The target is a crossover junction endodeoxyribonuclease from Gammaproteobacteria.

Target sequence: MMKKIIIGIDPGLTGGIAILGSRNKELIRVEDMPIIPEGGKKKVSGHGLMKIIGGYTRHQVEMVYLEKVGARPGQGVVSMFNFGRSYGAVEAAVSLMGFPLTYVTPQRWKRSAGLMGAHKDASRGKVLDLYPDADVHRKKDNGRADAVLIARYGESA

Starting binder: SKELEEIEELLSDAKAFKDFILYLMDFFDERYINDPEEAEFYKEKREYAEELLSAVESYIEELERRR

A model of the two together, with the target as the first chain:
């Protein structure tokens, strides 16, 4: 049986997770990145991520495209540290589930989507052109939209 | 102090990661029971999660000694 999915992940605290059908690239689901509140400091919820992706087996997932993020030691240590810890939870979930994983730079998926140099809100417009019913209409939905485009264009050269 | 604040943040992150690994171990135990075709795969992943648990527990102990 060939019905597989592709998962796109924008891993930041305002990011998102998108699930496409691999055959027709139909948008199955898009969610905000799940978050644990903790003493005013937030981090990605591995538990929440598993509620979104954990119902799939490794044979049902064609690829996970995870946005590659850079960190520079010594600058914004608290911010970088929190992001790095959240990124680790995402990597652990994907890798332990046995899902195939490809890292994608922002430059690469934006180029493939035709968004190089575009306004930060351009992802939502592009997603609505492709998927008119996608739940990405609000300004706060940029992370959802980015996740959809990561899933859609993650394999582009 | 700034050093104590940094240790407390590292502890918070490490404890959250430990909680997630414990969740994954339970998740893989369930899959082992409920997916016989993939049981050996989930057993291996559960064992790997146990190694991560041991490593993060050691890290937490070290942080608590520095606090």
């Amino acid at each position: 049986m060939m019905k597989k999915i592709i998962i796109g992940i924008d891993p930041g605290l305002t990011g998102g997770i998108a699930i496409l059908g691999s055959r027709n690239k139909e948008l199955i689901r898009v969610e905000d990145m799940p978050i644990i509140p903790e003493g005013g400091k937030k981090k990605v919820s591995g538990h929440g991520l598993m509620k979104i992706i954990g119902g799939y087996t490794r044979h049902q997932v064609e690829m996970v495209y995870l946005e590659k993020v850079g960190a520079r030691p010594g600058q914004g240590v608290v911010s970088m540290f929190n992001f790095g810890r959240s990124y680790g939870a995402v990597e652990a979930a994907v890798s332990l589930m046995g899902f195939p994983l490809t890292y994608v730079t922002p430059q690469r998926w934006k180029r493939s989507a035709g968004l190089m140099g575009a306004h930060k809100d351009a992802s939502r417009g592009k997603v609505l052109d492709l998927y008119p019913d996608a739940d990405v209409h609000r300004k706060k939905d940029n992370g959802r939209a980015d996740a959809v485009l990561i899933a859609r264009y993650g394999e582009s050269a | 102090s700034k050093e104590l604040e940094e240790i407390e943040e590292l502890l918070s992150d490490a404890k959250a990661f430990k909680d997630f690994i414990l969740y994954l171990m339970d998740f893989f135990d369930e899959r082992y029971i409920n997916d016989p075709e993939e049981a050996e795969f989930y057993k291996e992943k559960r064992e790997y999660a146990e190694e991560l648990l041991s490593a993060v527990e050691s890290y937490i102990e070290e942080l608590e000694r520095r606090r």

Every structure and binding outcome here is a computed prediction, with no laboratory measurement behind it.

## Round 1

What follows from changing the starting binder's Leu10 to Met and Tyr23 to Thr?

Prediction: Binding is predicted to diminish sharply, so the starting design remains the incumbent. No reliable complex emerges. Tyr23, in the binder's first helix, rests against target His47 and Met50, which threonine may be too short to cover.

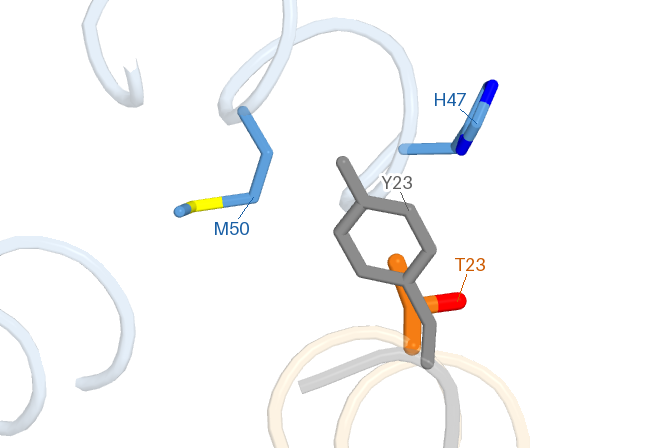
Binder Tyr23 to Thr beside target His47 and Met50, with the old side chain gray, the new orange and target residues blue. These views use one predicted model apiece and draw its polar contacts as dashes; a bond that most other predictions lack is treated as absent in the text.

## Round 2

How does the binder fare with Glu9 to Asp, Ala16 to Leu, Phe17 to Tyr and Val56 to Thr?

Prediction: These substitutions are predicted to boost binding, and all four enter the incumbent. Asp9 keeps the salt bridge to target Lys41, while the larger Leu16 lies against target Glu38 and Lys43. Position 17 trades target Ala92 for Phe83, Gly84, Gly88 and Ala89, and Thr56 grazes that same Phe83. Broader packing may explain the gain, though no substitution is tested alone.

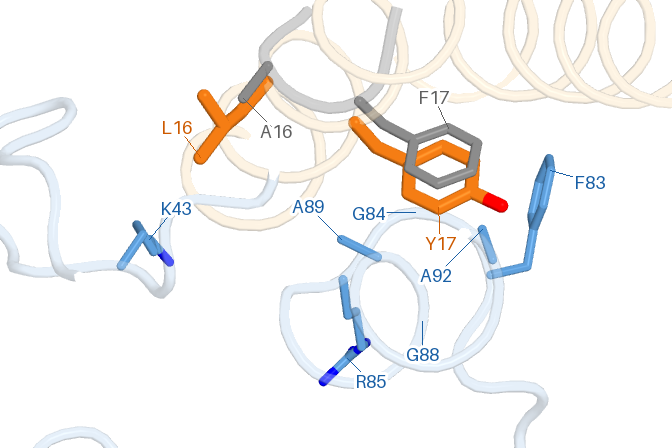
Binder Phe17 to Tyr and Ala16 to Leu near target Lys43, Phe83, Gly84, Gly88 and Ala89.

## Round 3

What do binder substitutions Phe27 to Trp and Tyr42 to Phe do?

Prediction: They greatly diminish modelled binding and are dropped. Trp27 meets target Met50, Gly54 and Met97 as phenylalanine does, while position 42 loses a faint touch on target Thr57. Binder Phe28 and Phe41 lose target Leu96 and Met97 respectively, suggesting that the bigger ring disturbs its neighbors.

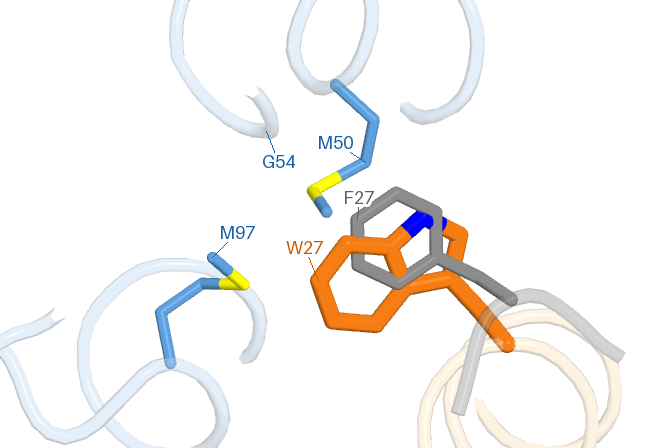
Binder Phe27 to Trp beside target Met50, Gly54 and Met97.

## Round 4

What if binder Leu10 goes to Ile and Arg31 to Gln?

Prediction: Expected binding diminishes steeply, and the incumbent stays. Gln31 lacks arginine's hydrogen bond to the target Gly54 backbone, plausibly for want of reach. Ile10 gives up a marginal contact with target Arg85.

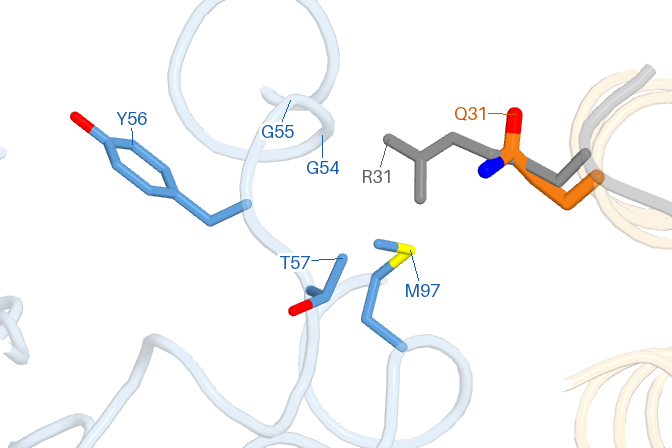
Binder Arg31 to Gln near target Gly54, Gly55 and Tyr56.

## Round 5

How does the binder respond to Phe20 to Val and Phe28 to Glu?

Prediction: The pair is predicted to diminish binding severely and is discarded. No dependable bound structure results. In the incumbent, Phe20 sits among target Gly46, His47, Met50, Ala89 and Ala93, and Phe28 covers target Leu96 and Met97, a greasy patch probably unsuited to glutamate's charge.

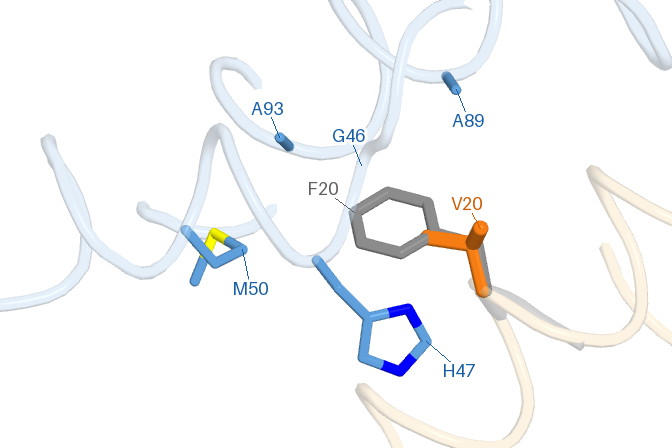
Binder Phe20 to Val, overlaid on the earlier pose, with target Gly46, His47, Met50, Ala89 and Ala93.

## Round 6

What comes of Ala14 to Gly and Ala49 to Met, one in each binder helix?

Prediction: Computed binding diminishes greatly, and neither is kept. Met49 fits more closely against target Leu96, but position 14 loses its backbone hydrogen bond to target Gly84. Flexible glycine may loosen the helix, or methionine may crowd the interface.

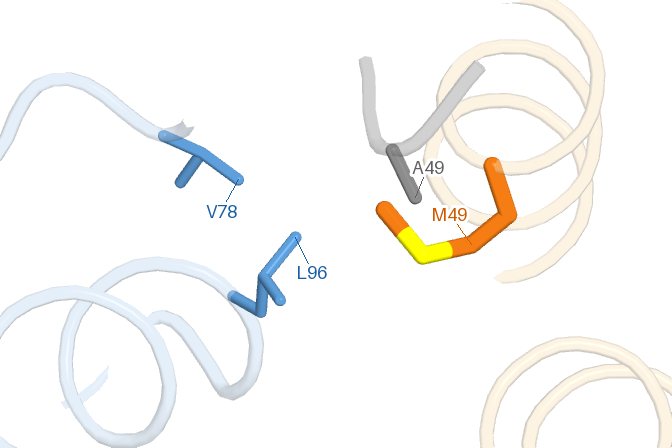
Binder Ala49 to Met near target Val78 and Leu96.

## Round 7

Where do Leu10 to Trp, Tyr17 to Leu, Arg31 to His and Tyr59 to Met leave the binder?

Prediction: Far behind the incumbent, with predicted binding much diminished. Trp10 and Met59 reach target Phe81, but Leu17 only skims target Gly88 and Ala89, and His31 lacks the hydrogen bond to target Gly54. The new packing apparently cannot replace what is lost.

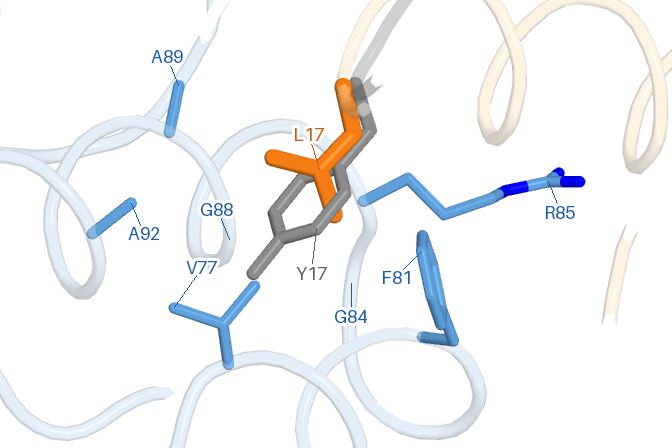
Binder Tyr17 to Leu near target Gly84, Gly88 and Ala89.

## Round 8

What happens with binder Asp19 to Ser, Tyr23 to Phe, Phe28 to Tyr and Lys45 to Glu?

Prediction: The set is expected to diminish binding heavily, so the incumbent stands. The original residues touch target His47, Met50, Leu96 and Met97. With no trustworthy model of the new complex, the cause stays unclear.

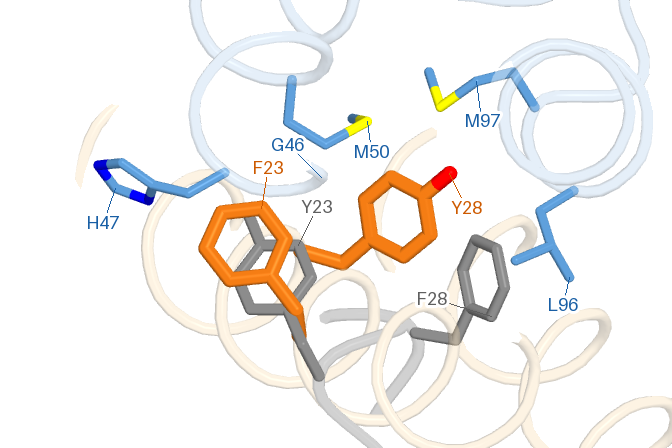
Binder Tyr23 to Phe and Phe28 to Tyr with target His47, Met50, Leu96 and Met97.

## Round 9

How do Asp9 to Glu, Tyr23 to Phe, Phe27 to Ile and Ala55 to Arg affect the binder?

Prediction: They sharply diminish predicted binding, and none carries forward. Positions 9 and 23 keep their partners, and position 55 shifts from target Phe83 to Phe81. Ile27 loses target Gly54 and Met97 and merely brushes Met50, making the missing ring a plausible cause.

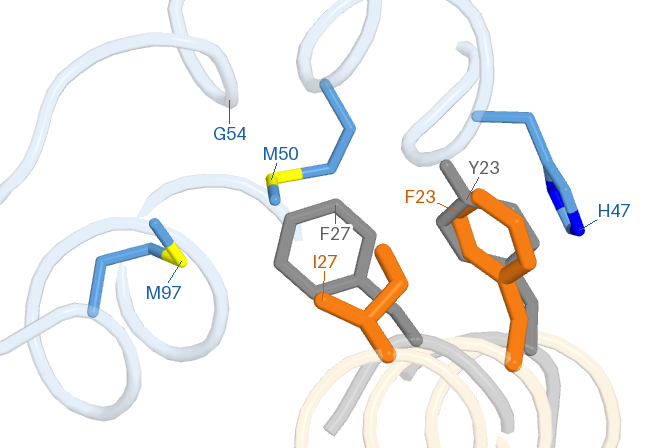
Binder Tyr23 to Phe and Phe27 to Ile with target His47, Met50, Gly54 and Met97.

## Round 10

What results from binder Phe20 to Leu and Tyr48 to Gln?

Prediction: Together they boost modelled binding, giving a new incumbent. Leu20 keeps only target Gly46 and Ala89, Gln48 largely withdraws from target Leu96, and binder Leu52 gains target Phe83. Smaller side chains may let the helices settle differently, but the contacts do not clearly explain the gain.

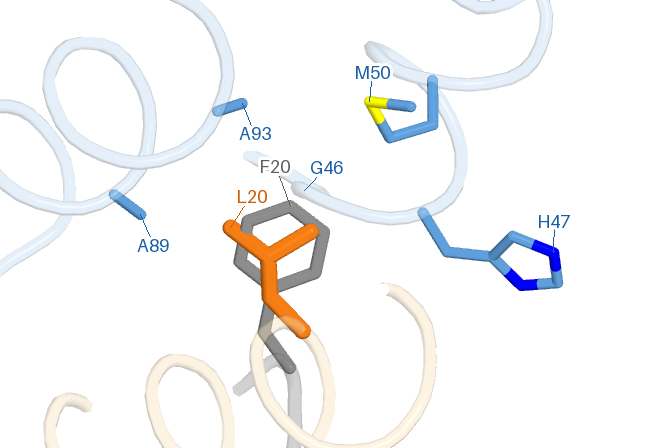
Binder Phe20 to Leu among target Gly46, His47, Met50, Ala89 and Ala93.

## Round 11

What if the binder takes Asp13 to Glu, Phe27 to Tyr, Lys45 to Met and Ala49 to Phe?

Prediction: Binding is expected to diminish greatly, leaving the incumbent in place. No convincing complex forms in the model. Asp13's salt bridge to target Lys43 or Phe27's fit against target Met50 may suffer, or Phe49 may crowd target Leu96.

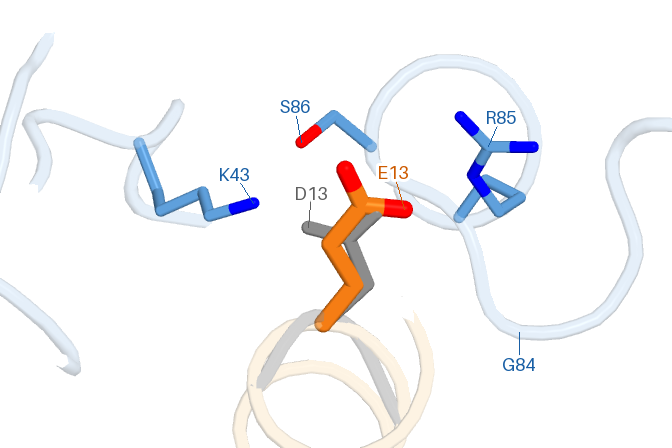
Binder Asp13 to Glu, overlaid on the earlier pose, near target Lys43 and Arg85.

## Round 12

What is the effect of binder Leu10 to Lys and Ala49 to Leu?

Prediction: Computed binding diminishes steeply, and both are set aside. Lys10 loses a light touch on target Arg85, a like charge. Leu49 presses on target Leu96 while binder Ala14 loses its hydrogen bond to target Gly84, so bulk at 49 may displace the binder.

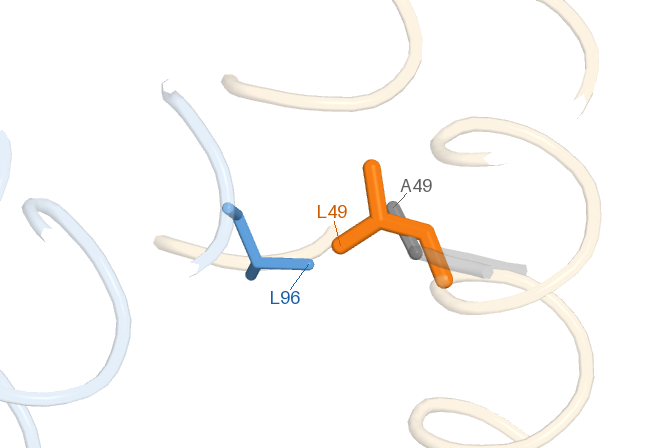
Binder Ala49 to Leu beside target Leu96.

## Round 13

How does the binder do with Leu10 to Met, Ser12 to Arg, Leu20 to Phe and Phe41 to Val?

Prediction: The incumbent holds, as these are predicted to diminish binding severely. Met10 and Arg12 remain peripheral, and Phe20 regains target Met50 and Ala93. Val41 keeps target Arg58 but loses Met97 and Gly98, and binder Ala14's hydrogen bond disappears. Either loss could matter.

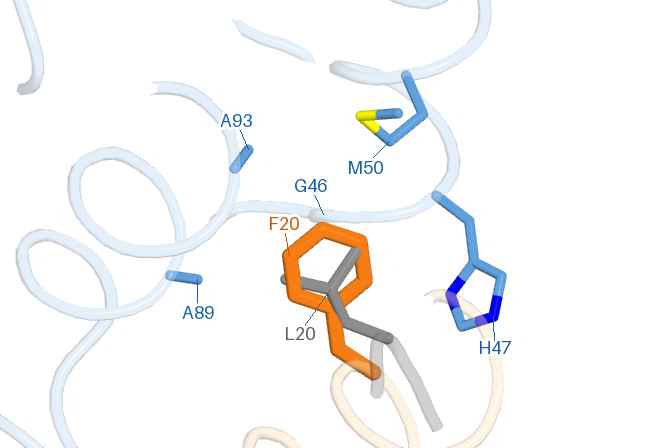
Binder Leu20 to Phe among target Gly46, Met50, Ala89 and Ala93.

## Round 14

What do Leu20 to Ala and Tyr23 to Leu mean for the binder?

Prediction: Modelled binding is greatly diminished, and the pair is dropped. The binder cannot be placed reliably. Trimming side chains on adjacent helical turns probably removes packing against target Gly46, Ala89, His47 and Met50.

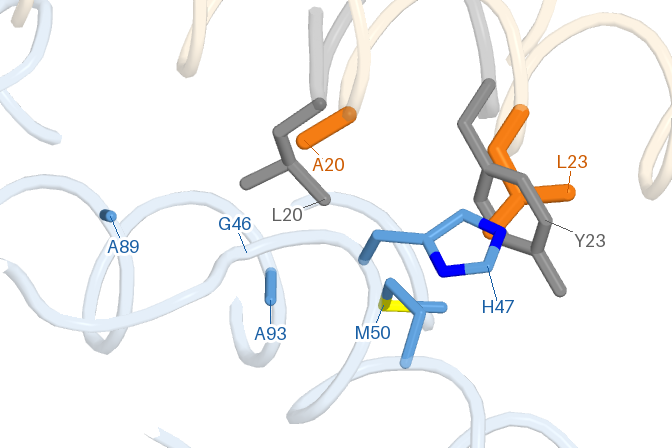
Binder Leu20 to Ala and Tyr23 to Leu near target Gly46, His47, Met50 and Ala89.

## Round 15

What follows binder Ala14 to Ser, Lys15 to Phe, Leu20 to Ala and Arg31 to Lys?

Prediction: They should diminish binding sharply by the model's estimate, so the incumbent remains. The bound arrangement is uncertain. Lys15 has no stable partner to lose, which points tentatively to Leu20's packing or the hydrogen bonds from Ala14 and Arg31 to the target backbone.

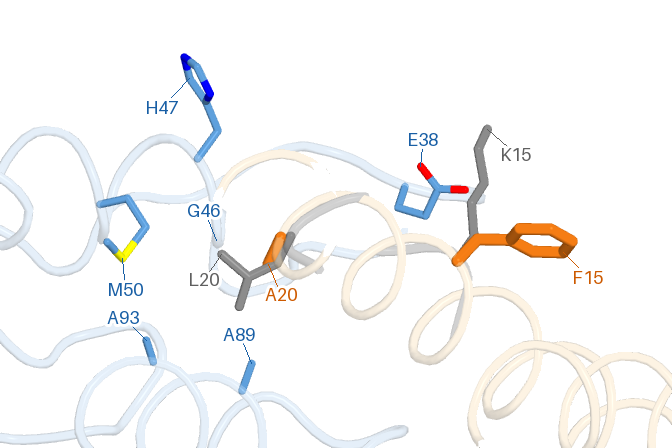
Binder Leu20 to Ala and Lys15 to Phe near target Glu38, Gly46 and Ala89.

## Round 16

How do binder Leu20 to Ile and Tyr59 to Arg compare with the incumbent?

Prediction: They are predicted to diminish binding heavily and are not adopted. Ile20 still meets target Gly46 and Ala89, but Arg59 scarcely reaches target Phe83, and binder Leu16 and Phe27 lose some packing. Isoleucine's branching near the backbone or the lost aromatic pairing could be responsible.

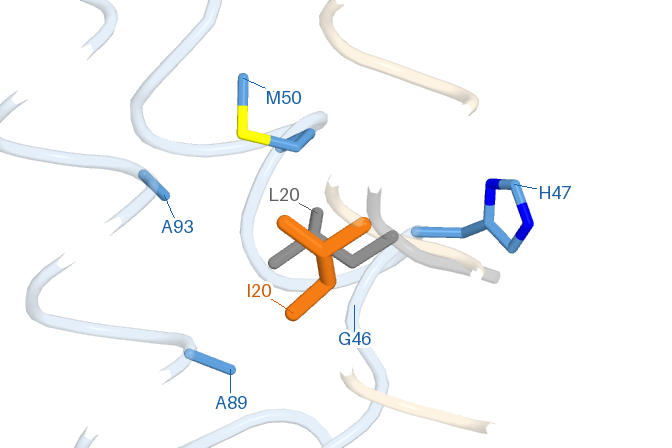
Binder Leu20 to Ile near target Gly46, Met50 and Ala89.

## What the predictions favor

The best design is the Round 10 incumbent, predicted to bind far better than the start. It carries Glu9 to Asp, Ala16 to Leu, Phe17 to Tyr, Phe20 to Leu, Tyr48 to Gln and Val56 to Thr.

Final binder: SKELEEIEDLLSDAKLYKDLILYLMDFFDERYINDPEEAEFYKEKREQAEELLSATESYIEELERRR

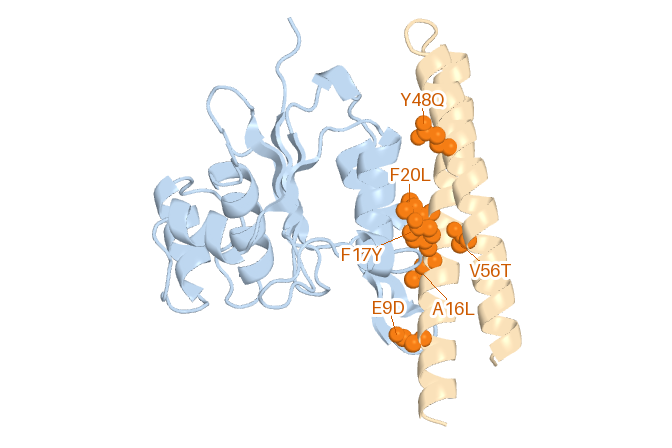
The final complex, with the target pale blue, the binder pale orange and side chains changed from the start as orange spheres.

Because substitutions always come in groups, preferences at single positions are inferences. The predictions favor a hydrophobic face on the binder's first helix: Leu16 against target Ile36, Glu38 and Lys43, Tyr17 across target Gly84 and Gly88, Leu20 at target Gly46 and Ala89, and Tyr23, Phe27 and Phe28 over target His47, Met50, Leu96 and Met97. On the second helix, they favor rings at 41 and 59, facing target Met97 and Phe83 respectively.

Polar contacts frame this face. Binder Asp9, Asp13 and Glu38 pair with target Lys41, Lys43 and Arg58, while binder Ala14 and Arg31 hydrogen-bond to the target backbone.

The predictions disfavor combinations that enlarge binder Ala49, put alanine, valine or isoleucine at 20, or replace Leu10, Ala14, Arg31 or the rings at 23, 27 and 28, even with similar side chains.